Q: The target is a bacterial DUF1330 domain-containing protein: MSAYIIADTHITNPQIYDEYKRQVAPLIAKFGGRFLVRGGHHELLEGSLPVQRLVVIEFPSMQVLKDWYHSPEYAPLLAMRQPAATDHLIAVEGC

The starting design is an 82-residue minibinder: SHHNRQRAKAIIKALKILIKILKKKLKKAKGKKDKKEIKELESEVLKAEMAKNEIEKNPKKSEPRLSAYEKYLEEAMKKALQ

In silico complex, binder last:
């Protein structure tokens, strides 16, 4: 079944992060992923969930998601993202 | 761990070489005012520089990705030497 990246990102270097965004999108598409949420407006309805920029990416399977995340193509992009943002990132299986 | 430290050092050395090659190409592209090539090369320089910096600053965090970096370097060097 589909698998999902759910990420909360606090951008600390917008210029580098913008380049990351530009480059990662076609790579995610190459692996069959698609953005469902990419920094869209969010509102807290109940409780406490301190998120800043939400990203949700759907992949065809957990295996494909992991193949992307560990790919040689993603490694230098990950190196670009990590110093440009404070990220929390999980992979979760869908229904 | 000793093996991975040696791999990381080799990767950093290769990234320095790749960056030099890419920067020379970027200088030529700027002289030709080839906007598309300039943008592509600026992107490749940034990726290589950030990879090098990340491995230098966070070597243990980078260890699980050394094989991915080696493959990235192999393809990037091949392309840069064309």
């Amino acid at each position: 079944m589909s698998a999902y990246i759910i990420a909360d990102t606090h951008i600390t270097n917008p210029q580098i992060y913008d380049e990351y965004k530009r480059q990662v999108a076609p790579l995610i598409a190459k692996f069959g992923g698609r953005f469902l949420v990419r920094g869209g407006h969010h509102e807290l309805l109940e409780g406490s969930l301190p998120v800043q920029r939400l990203v949700v990416i759907e992949f065809p399977s957990m295996q494909v998601l992991k193949d992307w995340y560990h790919s040689p193509e993603y490694a230098p992009l990950l190196a670009m993202r990590q110093p440009a943002a404070t990220d929390h990132l999980i992979a979760v299986e869908g229904c | 761990s000793h093996h991975n430290r040696q791999r990381a050092k080799a990767i950093i050395k290769a990234l320095k070489i790749l960056i030099k090659i890419l920067k020379k190409k970027l200088k030529k592209a700027k002289g030709k005012k080839d906007k598309k090539e300039i943008k592509e090369l600026e992107s490749e320089v940034l990726k290589a520089e950030m990879a090098k910096n990340e491995i230098e600053k966070n070597p243990k965090k980078s260890e699980p990705r050394l094989s991915a970096y080696e493959k990235y370097l192999e393809e990037a060097m091949k392309k840069a030497l064309q």

Where do they meet?

A: Binder helices 2 and 3 lie against a mostly helical site, around target E19 and Q23 and along the stretch from Y69 to P83. All structures and outcomes here are computed, with nothing measured in a lab.

Q: Binder K47, in helix 2, hydrogen-bonds to target Q23 and lies against P76 and L77. What does K47→G do?

A: The variant underperforms the starting design, our reference, in silico. Glycine only grazes target P76 and M80, and binder E54 loses contact with target A79. The lysine's reach and hydrogen bond probably help seat the helix.

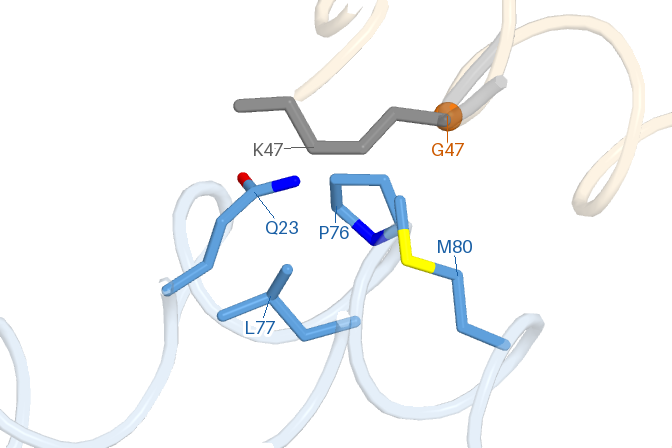
K47→G beside target Q23, P76, L77 and M80, with the old side chain gray, the new residue orange and the target's residues blue. The close-ups each come from a single predicted structure, whose polar contacts are dashed; the description keeps to bonds found in a majority of the models.

Q: Binder A51, a turn along, just brushes target A79. How about A51→L?

A: The modelled interaction gets weaker. Leucine makes fuller contact with target A79, but its bulk may keep the helix from settling close.

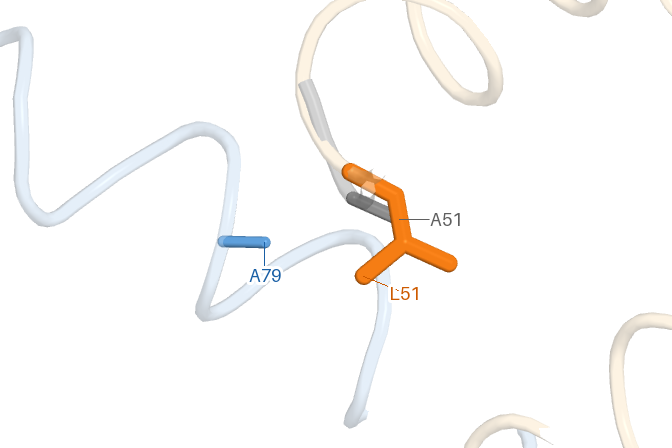
A51→L beside target A79.

Q: Binder E54, also in helix 2, rests on target A79. What happens with E54→V?

A: The prediction hardly moves, so the reference stays. Valine rests on the same alanine, which suggests that the negative charge adds little here.

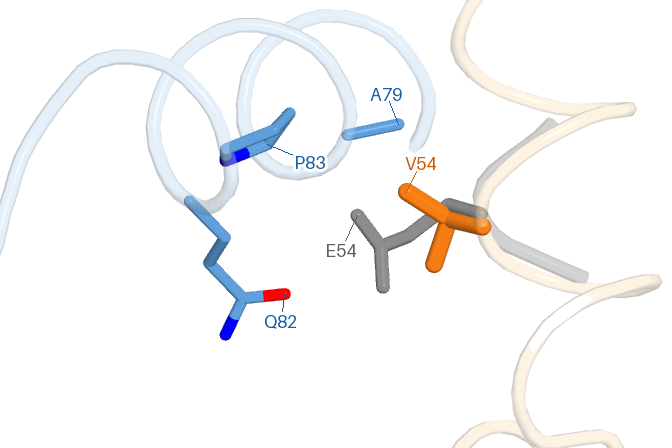
E54→V with target A79, Q82 and P83.

Q: In helix 3, binder A68 lightly touches target H70, S71, P72 and A75. What about A68→Y?

A: It underperforms badly in silico, and no reliable bound arrangement emerges. There is probably no room for a ring so near the target's loop.

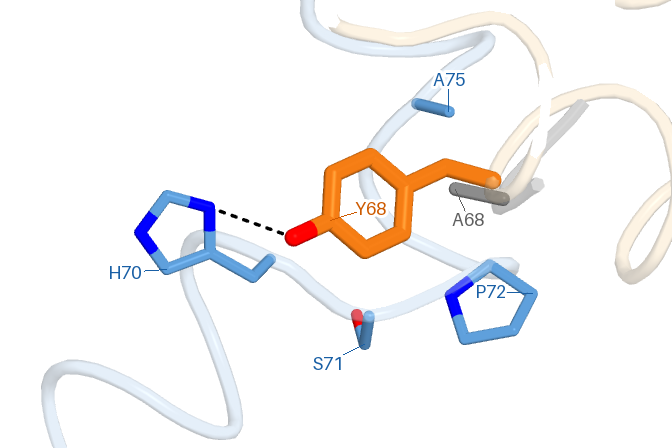
A68→Y with target H70, S71, P72 and A75.

Q: Back at binder E54, against target A79, what does E54→F give?

A: A much stronger modelled interaction, making this the new reference. The ring contacts target L78, A79 and Q82, apparently covering a largely nonpolar patch that valine is too short to span. Binder R65 and Y69 also gain hydrogen bonds to the backbone of target Y69 and A75, respectively.

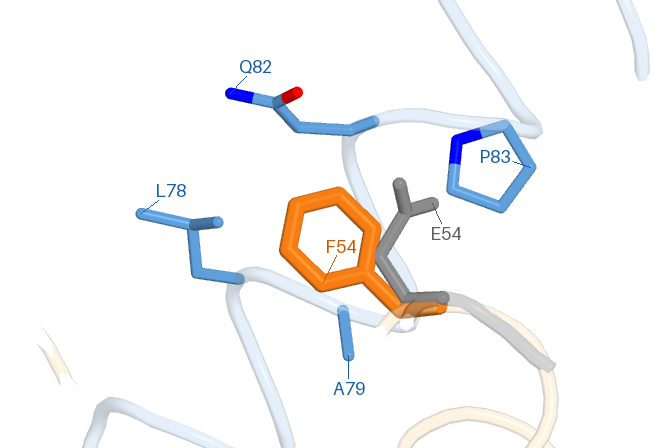
E54→F with target L78, A79, Q82 and P83.

Q: With F54 in place, binder A51 sits against target P76. How does A51→Y fare?

A: It falls far below the reference in silico. The complex is too uncertain to read contacts from, but crowding would fit both this result and the one for leucine.

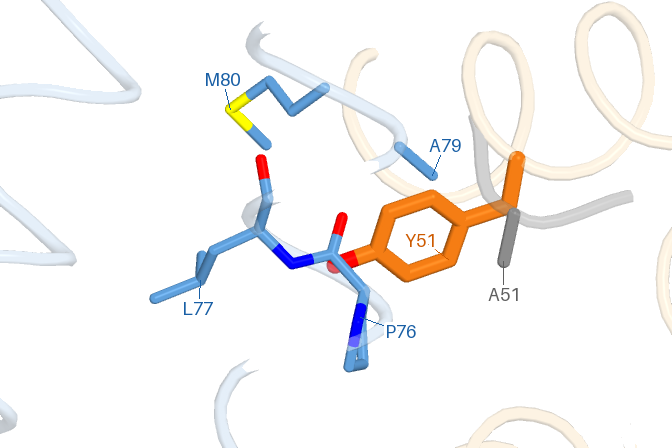
A51→Y with target P76, L77, A79 and M80.

Q: Binder Y69, in helix 3, leans on target A75 and hydrogen-bonds to its backbone. What follows from Y69→V?

A: The modelled interaction weakens sharply. Valine scarcely reaches target A75 and has no hydroxyl to offer, the likely cause. A new contact between binder M50 and target A79 does not compensate.

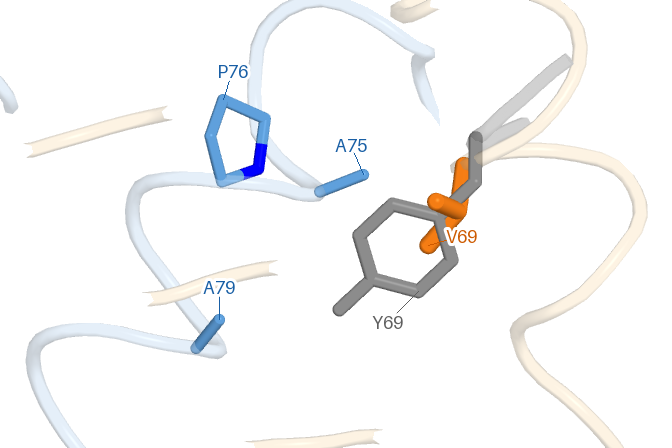
Binder Y69→V with target A75, P76 and A79.

Q: Nearby, binder K71 lies on P72 in the target's loop. And K71→R?

A: The variant is about level with the reference in silico and is not kept. Arginine lies on the same proline, so either long, positive side chain seems to serve.

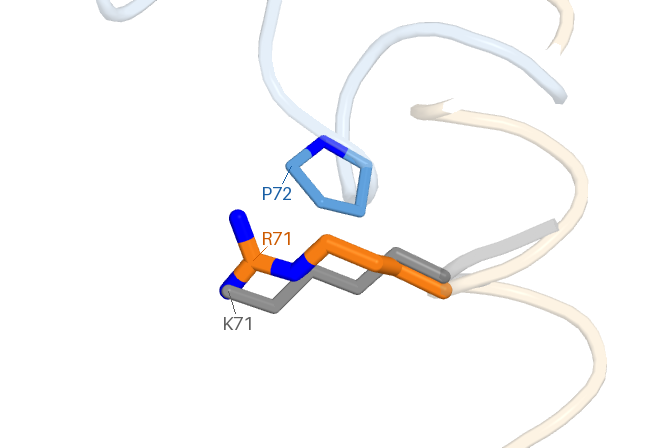
K71→R beside target P72.

Q: Binder R65, in helix 3, contacts target Y69 and L78, hydrogen-bonding to that tyrosine's side chain and backbone. What does R65→Q do?

A: It outperforms the reference in silico and is carried forward with F54. Glutamine keeps the backbone bond and the L78 contact, while trading the side chain of target Y69 for a hydrogen bond and packing with target H70. The shorter, neutral amide may fit this edge better.

Elsewhere, binder M50 gains target A79, binder L46 loses target E19, and binder K39 no longer sits near the like charge of target R22, which could also help.

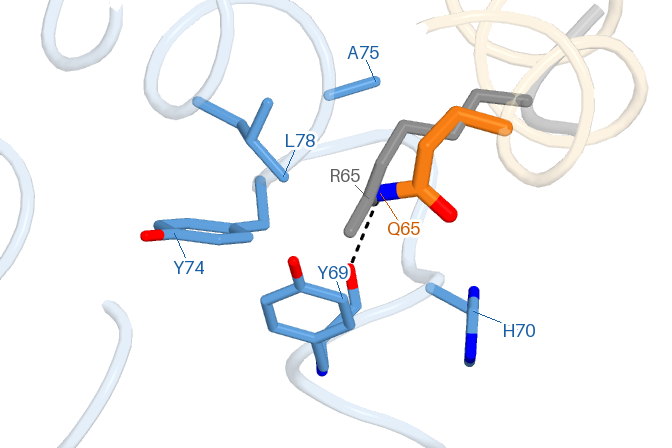
R65→Q with target Y69, H70, Y74, A75 and L78.

Q: Binder A68 still skims target H70, S71, P72 and A75. What about A68→T?

A: The modelled interaction gets far weaker. Threonine skims the same residues and binder Y69 gains target A79, but binder Q65 loses its hydrogen bonds to target Y69 and H70. Even a small branch may nudge helix 3 out of place.

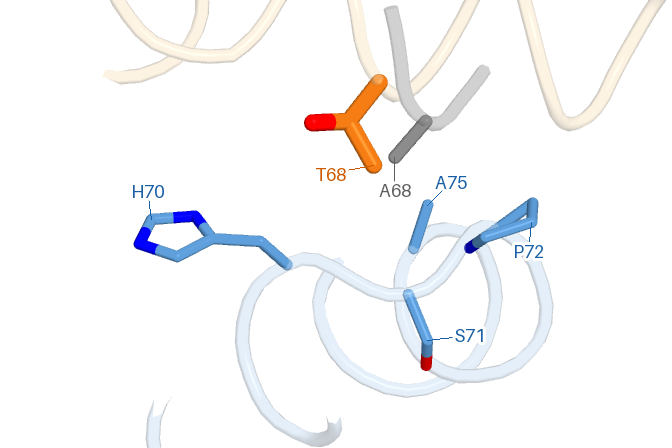
A68→T with target H70, S71, P72 and A75.

Q: And A68→Q, at that same lightly touching position?

A: This one underperforms by a wide margin in silico. Glutamine bonds to the backbone of target H70 and meets P72, and binder S43 gains a bond to target E19. Yet binder Q65 loses its hydrogen bonds, binder M50 leaves target A79, and binder K39 comes against the positive target R22. The extra bulk seems to cost more than the new contacts repay.

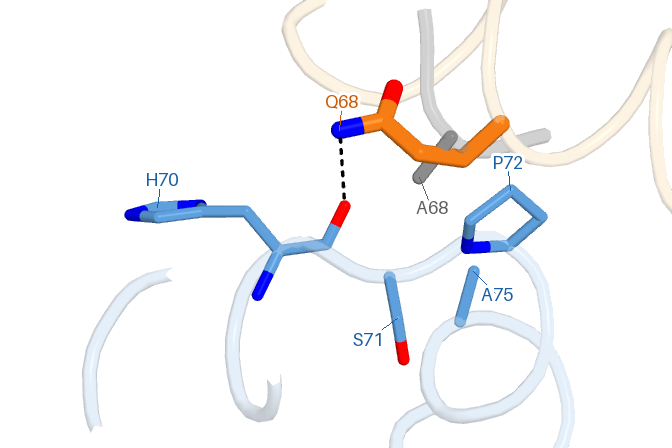
A68→Q with target H70, S71, P72 and A75.

Q: In the current reference, binder A51 only grazes target A79. What comes of A51→V?

A: A much weaker modelled interaction. Valine presses on target P76 and A79, while binder M50 loses that alanine and binder Q65 loses its hydrogen bonds. As with leucine and tyrosine, a larger residue may wedge the surfaces apart.

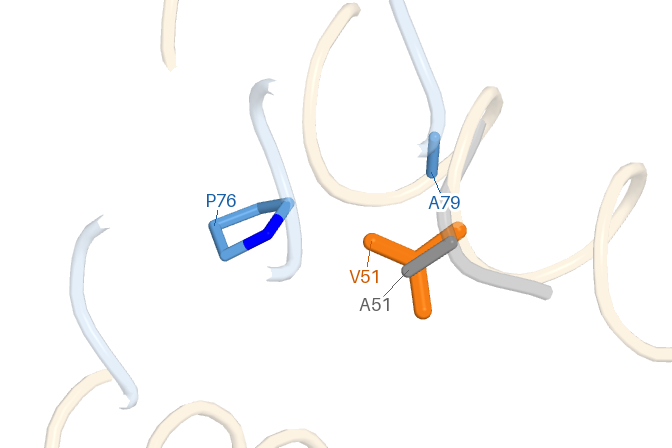
A51→V with target P76 and A79.

Q: Binder P64, in helix 3, makes glancing contact with target H70. How does P64→G do?

A: It underperforms in silico. Glycine has no lasting contact with the target. Binder Q65 loses its hydrogen bonds and its hold on target L78, though binder L46 regains target E19. Proline's rigidity may help position its neighbor.

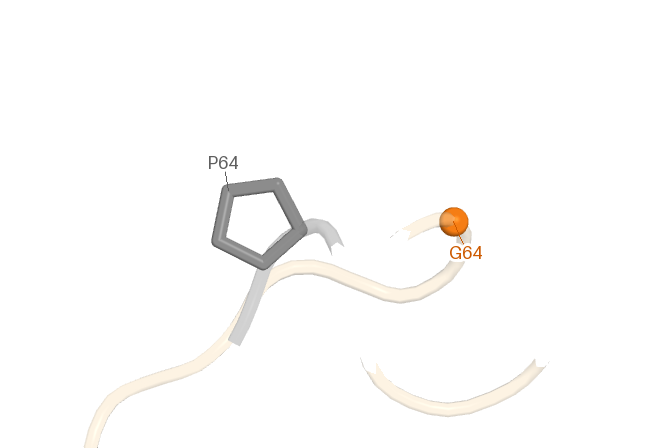
P64→G, with the old binder laid onto the new pose and no target residue near enough to draw.

Q: What if binder Y69, resting on target A75 and bonded to its backbone, takes the mutation Y69→W?

A: The modelled interaction becomes much weaker. Tryptophan spreads over target A75, P76 and A79, but the backbone bond is gone and binder K47 loses target L77. Broader contact apparently cannot replace a well-placed hydroxyl.

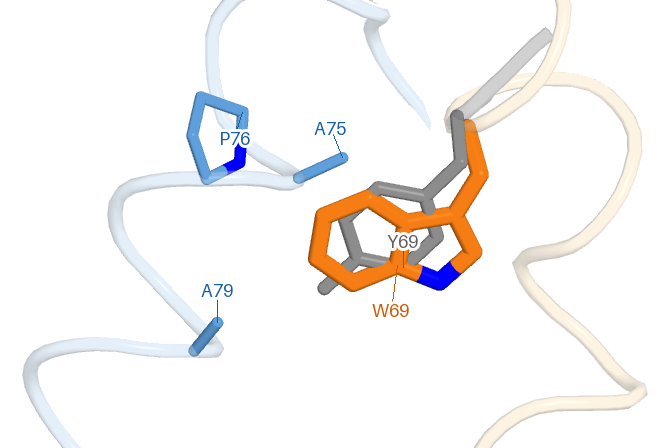
Binder Y69→W with target A75, P76 and A79.

Q: And Y69→E, replacing that same partner of target A75?

A: It underperforms heavily in silico, with no dependable placement on the target. Glutamate lacks the ring and, when charged, cannot donate a hydrogen bond to a backbone carbonyl, which may be why.

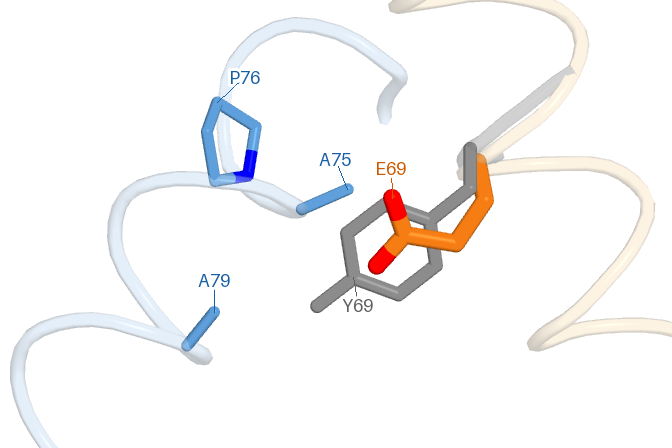
Binder Y69→E laid onto the earlier design's pose, with target A75, P76 and A79.

Q: Binder Y72, in helix 3, sits against target P72 and P76. What does Y72→F do?

A: It greatly weakens the modelled interaction. Phenylalanine keeps both prolines, yet binder K47 loses its hydrogen bond to target Q23, and binder Q65 those to target Y69 and H70. The local contacts do not explain why removing the hydroxyl has that effect.

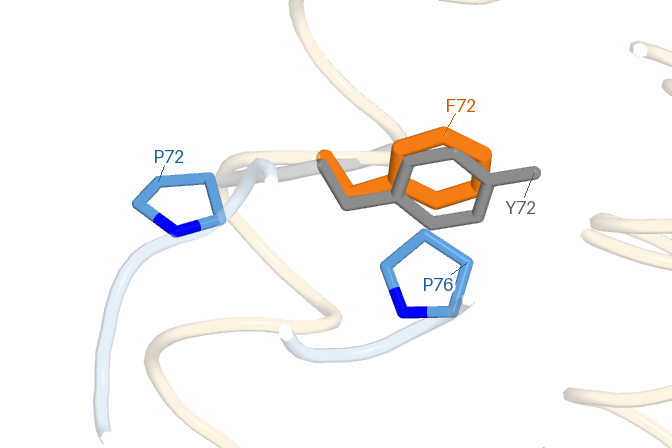
Y72→F with target P72 and P76.

Q: Which design comes out best overall?

A: The E54→F/R65→Q variant, which far outperforms the start in silico and has a confidently predicted interface: SHHNRQRAKAIIKALKILIKILKKKLKKAKGKKDKKEIKELESEVLKAEMAKNFIEKNPKKSEPQLSAYEKYLEEAMKKALQ

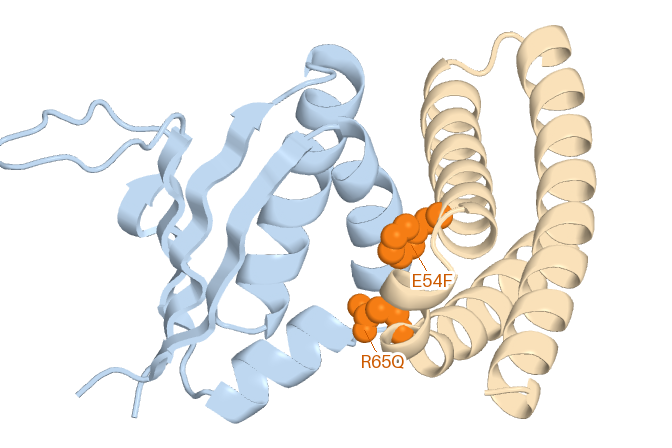
The final complex, with the target pale blue, the binder pale orange and the side chains from E54→F/R65→Q as orange spheres.

Q: So what does this target want from a binder?

A: On binder helix 2, the predictions favor phenylalanine at 54 over target L78, A79 and Q82, and a long hydrogen-bond donor, K47, reaching target Q23. Binder L46 and M50 cover target M80 and binder S43 bonds to target Q23, though no variant tests those three.

On helix 3, they favor a neutral amide at 65 for target H70 and the backbone of target Y69, tyrosine at 69 for the backbone of target A75, and tyrosine at 72 against target P72 and P76. Proline is preferred to glycine at binder 64, while 71 accepts lysine or arginine.

They argue against enlarging binder A51 or A68, stripping the side chain from binder K47, or swapping either interface tyrosine, even for another aromatic. Added contact tends to fare poorly in the models when it costs existing hydrogen bonds.